Interviewer: The target is a bacterial DUF458 domain-containing protein.

Target sequence: MFEEADKKEFNSITYGQLTHKEVVFNMLNFLSEENEKGYKVIIGTDSNGHTNGKDCTEYITAILVHKVGCGGIYFWKKVVDKKAYSLKERIYKEALLSLEFAHRVMEDFSYVNVYTWPLEIHIDVGSIGETRKIINEVTGMIRGDGFEVKTKPLSFGASKVADRHT

Starting minibinder: HHHHDGGNSAEDEIFIKYIIKMFKRLKLDIDEDELRRILKKMDRPEFMLMIKILERLAKSKNENYKRRLKFAIMVLLKLAQQ

Predicted structure:
Amino acid sequence: MFEEADKKEFNSITYGQLTHKEVVFNMLNFLSEENEKGYKVIIGTDSNGHTNGKDCTEYITAILVHKVGCGGIYFWKKVVDKKAYSLKERIYKEALLSLEFAHRVMEDFSYVNVYTWPLEIHIDVGSIGETRKIINEVTGMIRGDGFEVKTKPLSFGASKVADRHT
Amino acid sequence: HHHHDGGNSAEDEIFIKYIIKMFKRLKLDIDEDELRRILKKMDRPEFMLMIKILERLAKSKNENYKRRLKFAIMVLLKLAQQ
């Protein structure tokens, strides 16, 4: 079994399909432009609980590099799990996938100290109703790892990014 | 398409020499032999981004932006080694 470092797992409007390294390169190019208001990096993961006619779960992880006051660039990937999961299980997995990717991004950018670019994790689930306990748990986990976290209605939806362009 | 395909053309050597000259002019603290080793792993897009960043660093008067550009240089060097 060989390394999958060159696998083109990511999608971009501007650049088509990209490897992880190519995503980092293009983020770096975008982040190197001058902007008085700075930048914000946002990571989020959403899931579909059931794909029509299939017993599987589809996760979409997106990263948005937001040039404050202007706009941004974003990249996303889809991961399909061949098992259906409950809503609570999917919310937990979404949080873990976002944390995993956030840590990888921090490693790629951590020659020095990378948190000079604010990084937020967004969970596109409301903190009211039957999911409140699991949302409180996963937001606590994310904050415990040192990341800012936002939930509905302040979050962006990773699946909406993918739907708009697929 | 990058670091493991690190052949050097005559054009690549021109880019490498220019980048090393810019590192010295800007007093960026890295051993020259180590820098050359990393630059030999770069592909053409990486050379072009490095040159863009270095030239912007040389022209900029904005200390926050200069700090970001220096950080970007370090990330690009790390990326080229992967």

Designer: All structures and binding effects here are computed, not measured.

Interviewer: The first round is Arg67→Ala + Phe71→His, in binder helix 4. Arg67 has no steady contact, and Phe71 rests on target Val112 and Asn113. Is this predicted to compromise binding?

Designer: No, it's a large improvement, and it becomes the parent sequence. His71 hydrogen-bonds to the target's Phe109 backbone and packs against Val112 and Thr116, while Ala67 makes no steady contact. A ring that can also hydrogen-bond probably suits this spot, though neither mutation is tested alone.

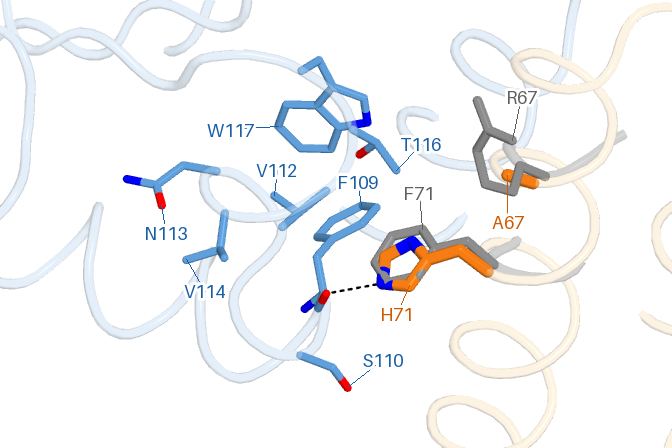
Arg67→Ala + Phe71→His near target Phe109, Val112 and Thr116, with old side chains gray, new ones orange and target residues blue. Each close-up shows one of several predicted models, with close polar atoms joined by dashes; the text follows the consensus of the predictions, so the two can differ.

Interviewer: Next is Leu49→Met + Leu79→Arg. Leu49, in helix 3, touches target Phe25, Leu28 and Asn29; Leu79, in helix 4, touches Lys21, Val24 and Phe25. Might we expect poorer binding?

Designer: Yes, far poorer, with no reliable placement on the target. Arginine may fit badly on a greasy patch beside the target's positive Lys21, but methionine could contribute too.

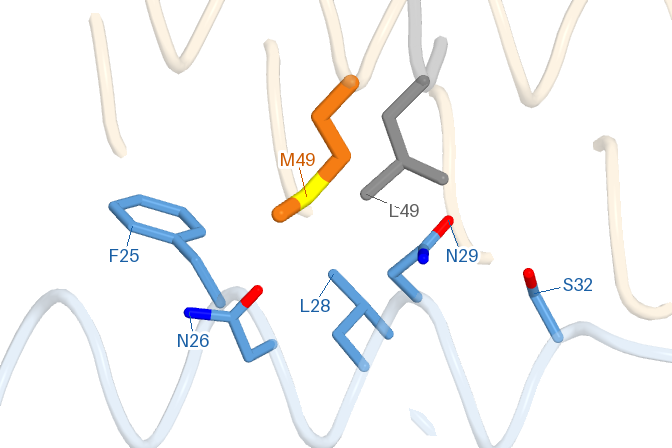
Leu49→Met beside target Phe25, Leu28 and Asn29.

Interviewer: Val75→Ile + Leu79→Glu changes that same leucine and a valine lying against target Leu28 and Phe109. Would it be predicted to mature affinity?

Designer: No, it erodes affinity severely, leaving the binding mode uncertain. With both charges faring badly at binder position 79, I suspect it needs a hydrophobic side chain, although each comes with another mutation.

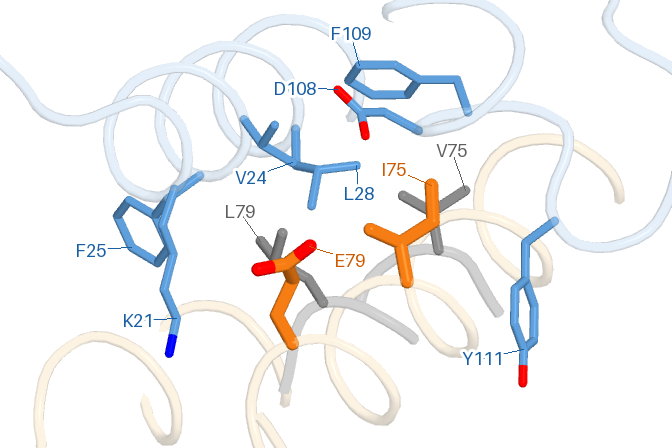
Val75→Ile + Leu79→Glu among target Lys21, Val24, Phe25, Leu28 and Phe109.

Interviewer: Leu49→Lys + Ile53→Leu alters the leucine over target Phe25 and Leu28, and an isoleucine touching target Ser32. Does modelled binding suffer?

Designer: Yes, heavily, and no convincing complex emerges. Burying lysine's charge against those nonpolar residues is the likelier cause.

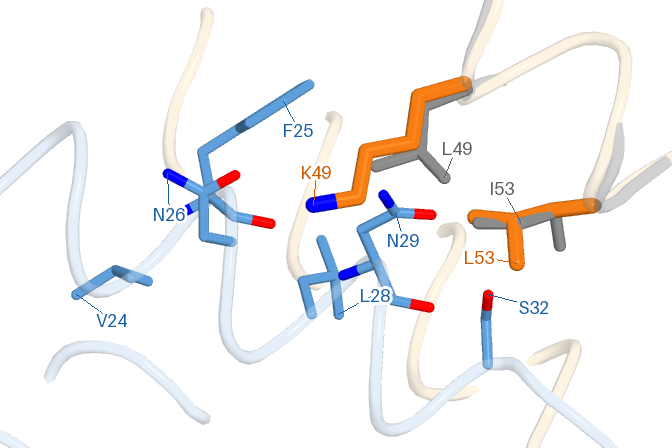
Leu49→Lys + Ile53→Leu, overlaid on the parent's pose near target Phe25, Leu28 and Ser32.

Interviewer: In Glu46→Asp + Lys78→Arg, the glutamate forms a salt bridge with target Lys21 and touches Phe25, while the lysine hydrogen-bonds to the target's Glu107 backbone. Should this bind more poorly?

Designer: Yes, poorer binding is expected. Asp46 loses the salt bridge and only grazes target Phe25, and Arg78 bonds to target Ser110 instead. Both charges are preserved, so reach and geometry probably matter.

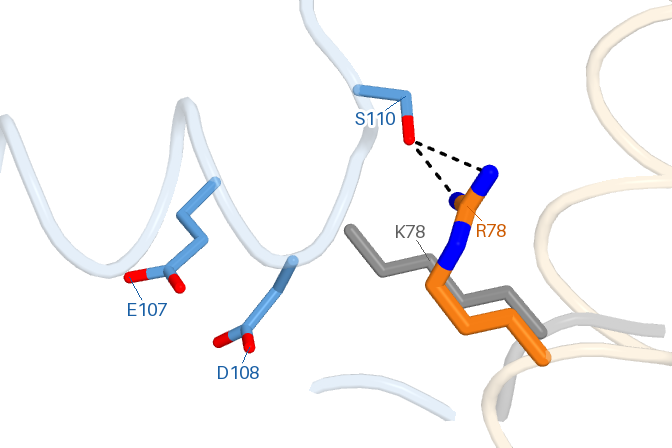
Lys78→Arg near target Glu107 and Ser110.

Interviewer: What about Leu69→Phe + Gln82→Leu? Leu69 contacts target Ser32, and the terminal Gln82 hardly reaches target Lys21. Does predicted affinity mature?

Designer: No, it stays about flat, and the parent is kept. Phe69 extends to target Glu33 and Glu34, while Leu82 remains peripheral. Binder Tyr65 swaps backbone hydrogen-bond partners, so gains and losses may cancel.

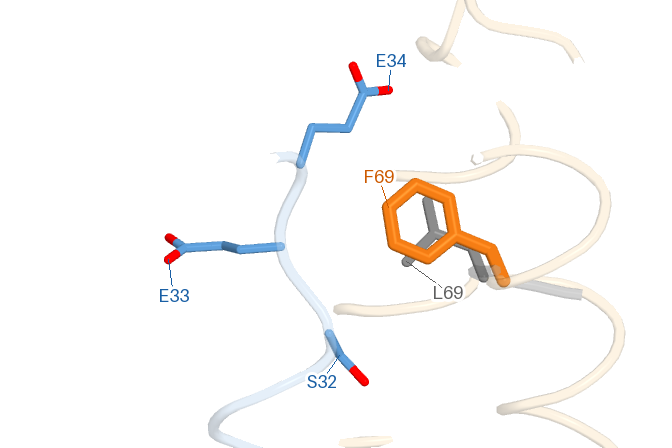
Leu69→Phe beside target Ser32, Glu33 and Glu34.

Interviewer: Leu49→Pro + Arg68→Gln revisits the leucine on target Phe25. Arg68 hydrogen-bonds to the target backbone at Leu31 and Glu33 and touches Tyr39. Is binding compromised in the prediction?

Designer: Yes, badly, with no dependable pose. Proline probably distorts binder helix 3, which makes glutamine hard to judge.

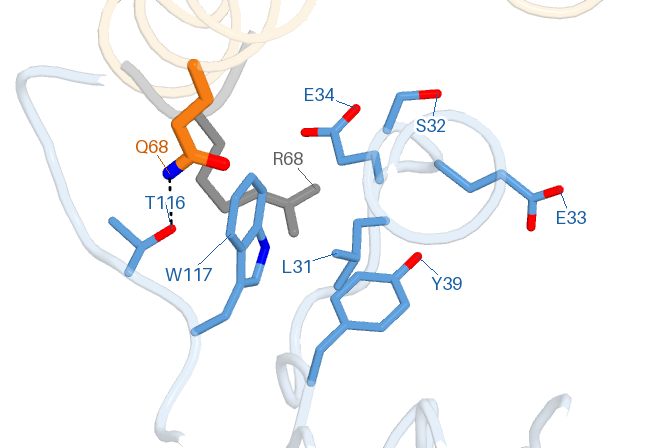
Arg68→Gln near target Leu31, Glu33 and Tyr39.

Interviewer: Leu49→Glu + Leu76→Tyr replaces two leucines that both contact target Phe25 and Leu28. Might binding be expected to weaken?

Designer: Yes, greatly; the binder finds no clear position. A buried charge or a crowded ring could each disrupt that hydrophobic patch.

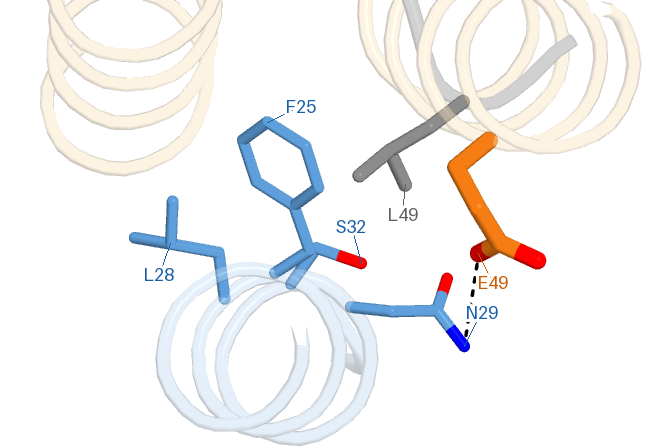
Leu49→Glu against target Phe25, Leu28 and Asn29.

Interviewer: Now Arg56→Met + Leu79→Ile. Arg56 bonds to the target's Ser32 backbone and touches Glu33; Leu79 covers target Lys21, Val24 and Phe25. Would the predictions call this affinity-maturing?

Designer: No, affinity erodes. Met56 cannot make that hydrogen bond and only brushes the target. Ile79 keeps target Val24 and Phe25 but loses Lys21, so leucine's shape may matter as well.

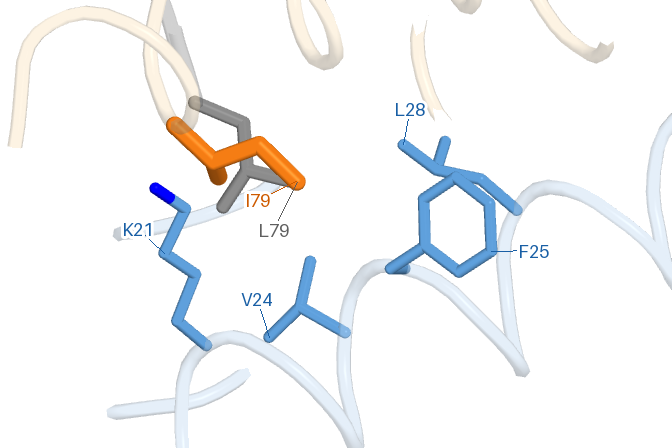
Leu79→Ile near target Lys21, Val24 and Phe25.

Interviewer: Then comes Lys52→Tyr + Tyr65→Asn. Lys52 hydrogen-bonds to target Asn29. Tyr65 lies on target Glu33 and Glu34 and bonds to the backbone at Ser32 and Glu34. Does this compromise computed binding?

Designer: Yes, sharply, and the complex is no longer well defined. Asparagine is probably too short to replace the tyrosine, and losing the lysine's bond may add to the cost.

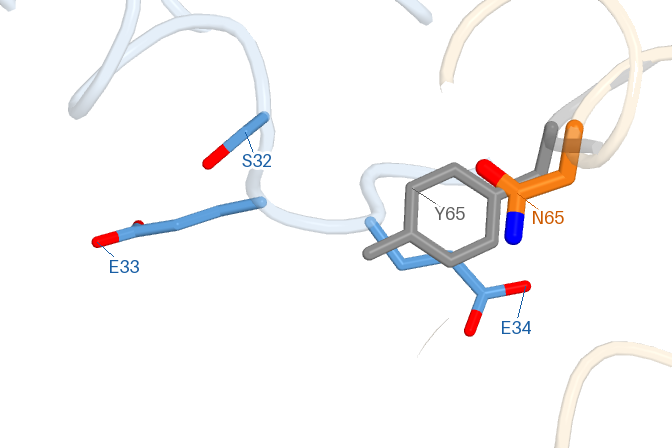
Tyr65→Asn, overlaid on the parent's pose beside target Ser32, Glu33 and Glu34.

Interviewer: Ile53→Phe changes only the helix 3 residue touching target Ser32. Might it be expected to bind more poorly?

Designer: No, it should bind better, and it becomes the parent. Phe53 keeps target Ser32 and also reaches Leu28, apparently filling space that isoleucine leaves open. Nearby, binder Asn62 gains a hydrogen bond to target Glu34, while binder Arg56 loses its contacts.

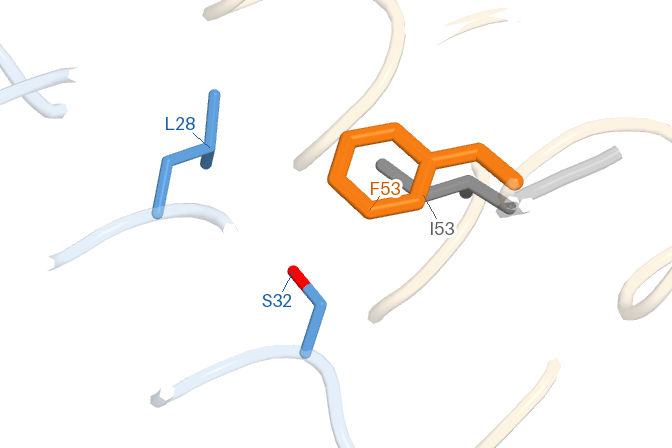
Ile53→Phe against target Leu28 and Ser32.

Interviewer: In Glu63→Pro + Val75→Ala, Glu63 has no steady contact, and Val75 sits on target Leu28 and Phe109. Is affinity predicted to mature?

Designer: No, it falls steeply. Ala75 retains only target Leu28, and binder His71 loses its bond to the target's Phe109 backbone. Pro63 makes no steady contact but might disturb helix 4.

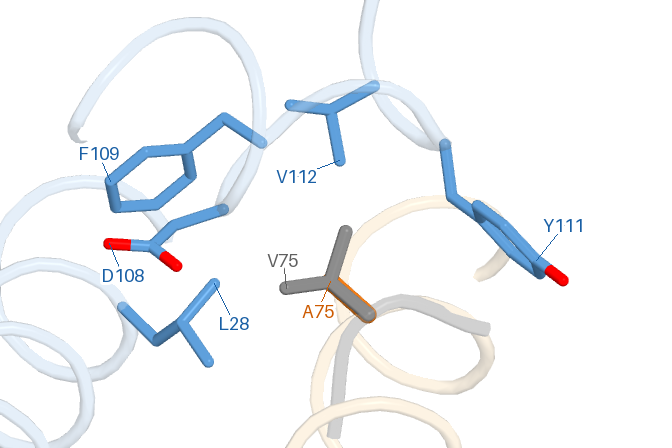
Val75→Ala near target Leu28 and Phe109.

Interviewer: Ile14→Lys + Val75→Ala pairs the same valine mutation with one in helix 1, where Ile14 has no steady target contact. Is modelled binding compromised?

Designer: Yes, though less severely. Lys14 stays out of the interface, and Ala75 again misses target Phe109. The shared loss suggests that alanine is too small here.

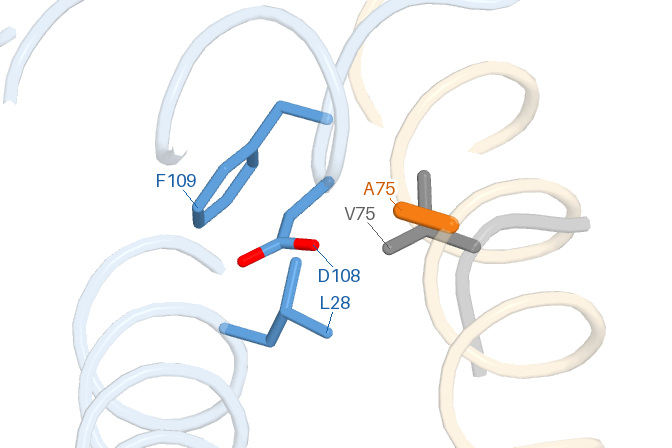
Val75→Ala beside target Leu28, Asp108 and Phe109.

Interviewer: Consider Pro45→Phe + Lys78→Glu. Pro45 rests on target Phe25, and Lys78 now bonds to both the target's Glu107 backbone and Ser110. Should we expect poorer binding?

Designer: Yes, much poorer, without a trustworthy pose. Glutamate cannot donate a hydrogen bond to a backbone carbonyl and may be repelled by target Glu107 and Asp108. Phe45 could also crowd the interface.

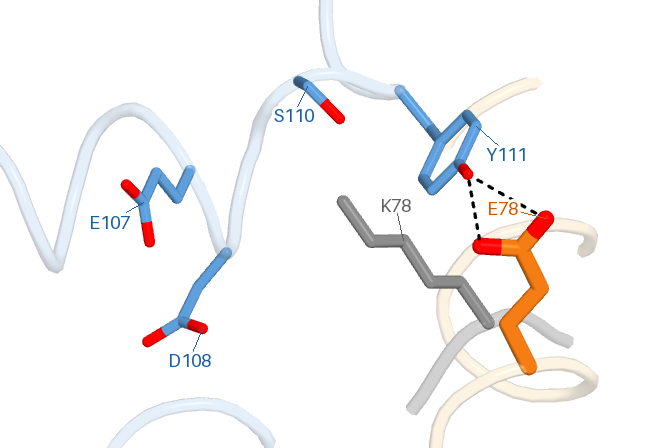
Lys78→Glu near target Glu107, Asp108 and Ser110.

Interviewer: For Arg68→Lys + His71→Tyr, Arg68 bonds to the target's Leu31 backbone, while His71 bonds to its Phe109 backbone and touches Ser110. Would this mature predicted affinity?

Designer: No, it erodes it greatly. Lys68 gives up the backbone bond and rests on target Trp117. Tyr71 keeps its bond and packs against target Thr116 and Trp117. The lost bond may contribute, but the contacts don't fully explain so large a drop.

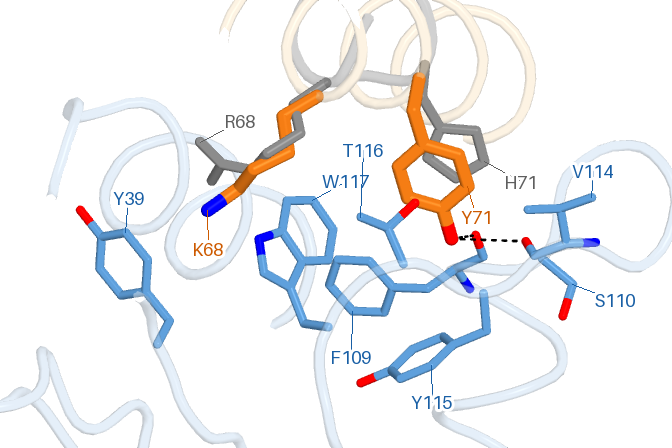
Arg68→Lys + His71→Tyr near target Phe109, Thr116 and Trp117.

Interviewer: Arg68→Asn + Ala72→Leu changes that arginine on the target's Leu31 backbone, plus a helix 4 alanine that scarcely meets target Leu28 and Ser32. Is binding predicted to suffer?

Designer: No, it improves, and this becomes the parent. Asn68 preserves the backbone bond and adds one to target Trp117. Leu72 nestles among target Leu28, Leu31, Ser32 and Trp117, plausibly filling a hydrophobic hollow. Either mutation, or both, could account for the gain.

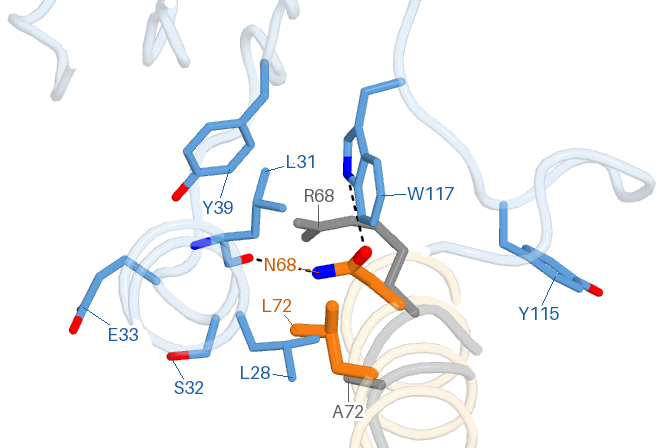
Arg68→Asn + Ala72→Leu among target Leu28, Leu31, Ser32 and Trp117.

Interviewer: Leu76→Arg replaces a leucine that now packs only against target Leu28. Might binding be expected to worsen?

Designer: Yes, poorer binding is expected. Arg76 only skims target Phe25 and Leu28, and binder Leu72 loses its contact with Leu28. The charged side chain seems to loosen the surrounding hydrophobic packing.

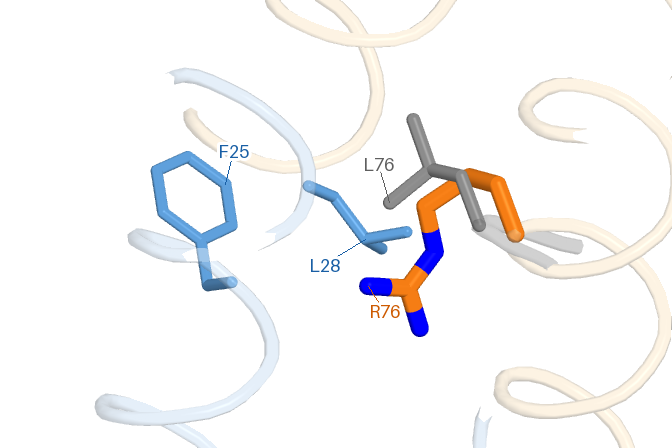
Leu76→Arg beside target Phe25 and Leu28.

Interviewer: Which design comes out best overall?

Designer: The one carrying Ile53→Phe + Arg67→Ala + Arg68→Asn + Phe71→His + Ala72→Leu. It is predicted to bind far better than the start, with a confidently modelled interface.

Final sequence: HHHHDGGNSAEDEIFIKYIIKMFKRLKLDIDEDELRRILKKMDRPEFMLMIKFLERLAKSKNENYKANLKHLIMVLLKLAQQ

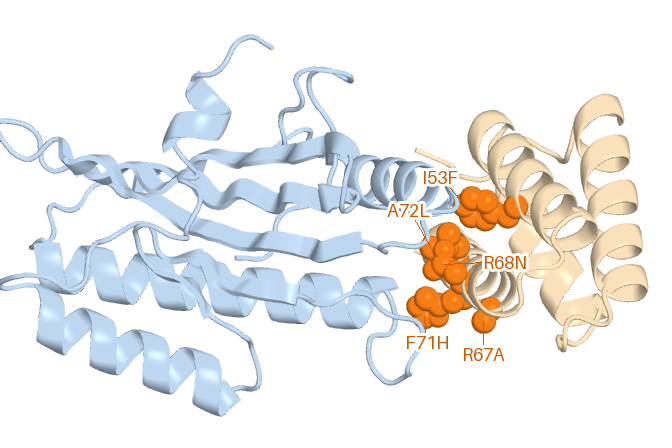
The final complex, with the target pale blue, the binder pale orange and side chains that differ from the start as orange spheres.

Interviewer: What does this target want from a binder?

Designer: The predictions favor hydrophobic coverage of the target helix bearing Val24, Phe25, Leu28 and Leu31. The binder supplies leucines at 49, 72, 76 and 79, a phenylalanine at 53, and Val75, which also reaches target Phe109.

Around that core, they favor polar groups with the right reach. Binder His71 and Asn68 bond to the target backbone at Phe109 and Leu31, Tyr65 and Arg56 at Ser32, and Lys78 at Glu107. Binder Glu46 pairs with target Lys21, and binder Lys52 with target Asn29 and Glu33.

They disfavor charges at binder positions 49, 76 and 79, alanine at 75, an acid at 78 and proline within the contact helices. Even conservative swaps can cost a contact. Most of these lessons come from paired mutations; only the predicted gain from Phe53 and the predicted loss from Arg76 are isolated.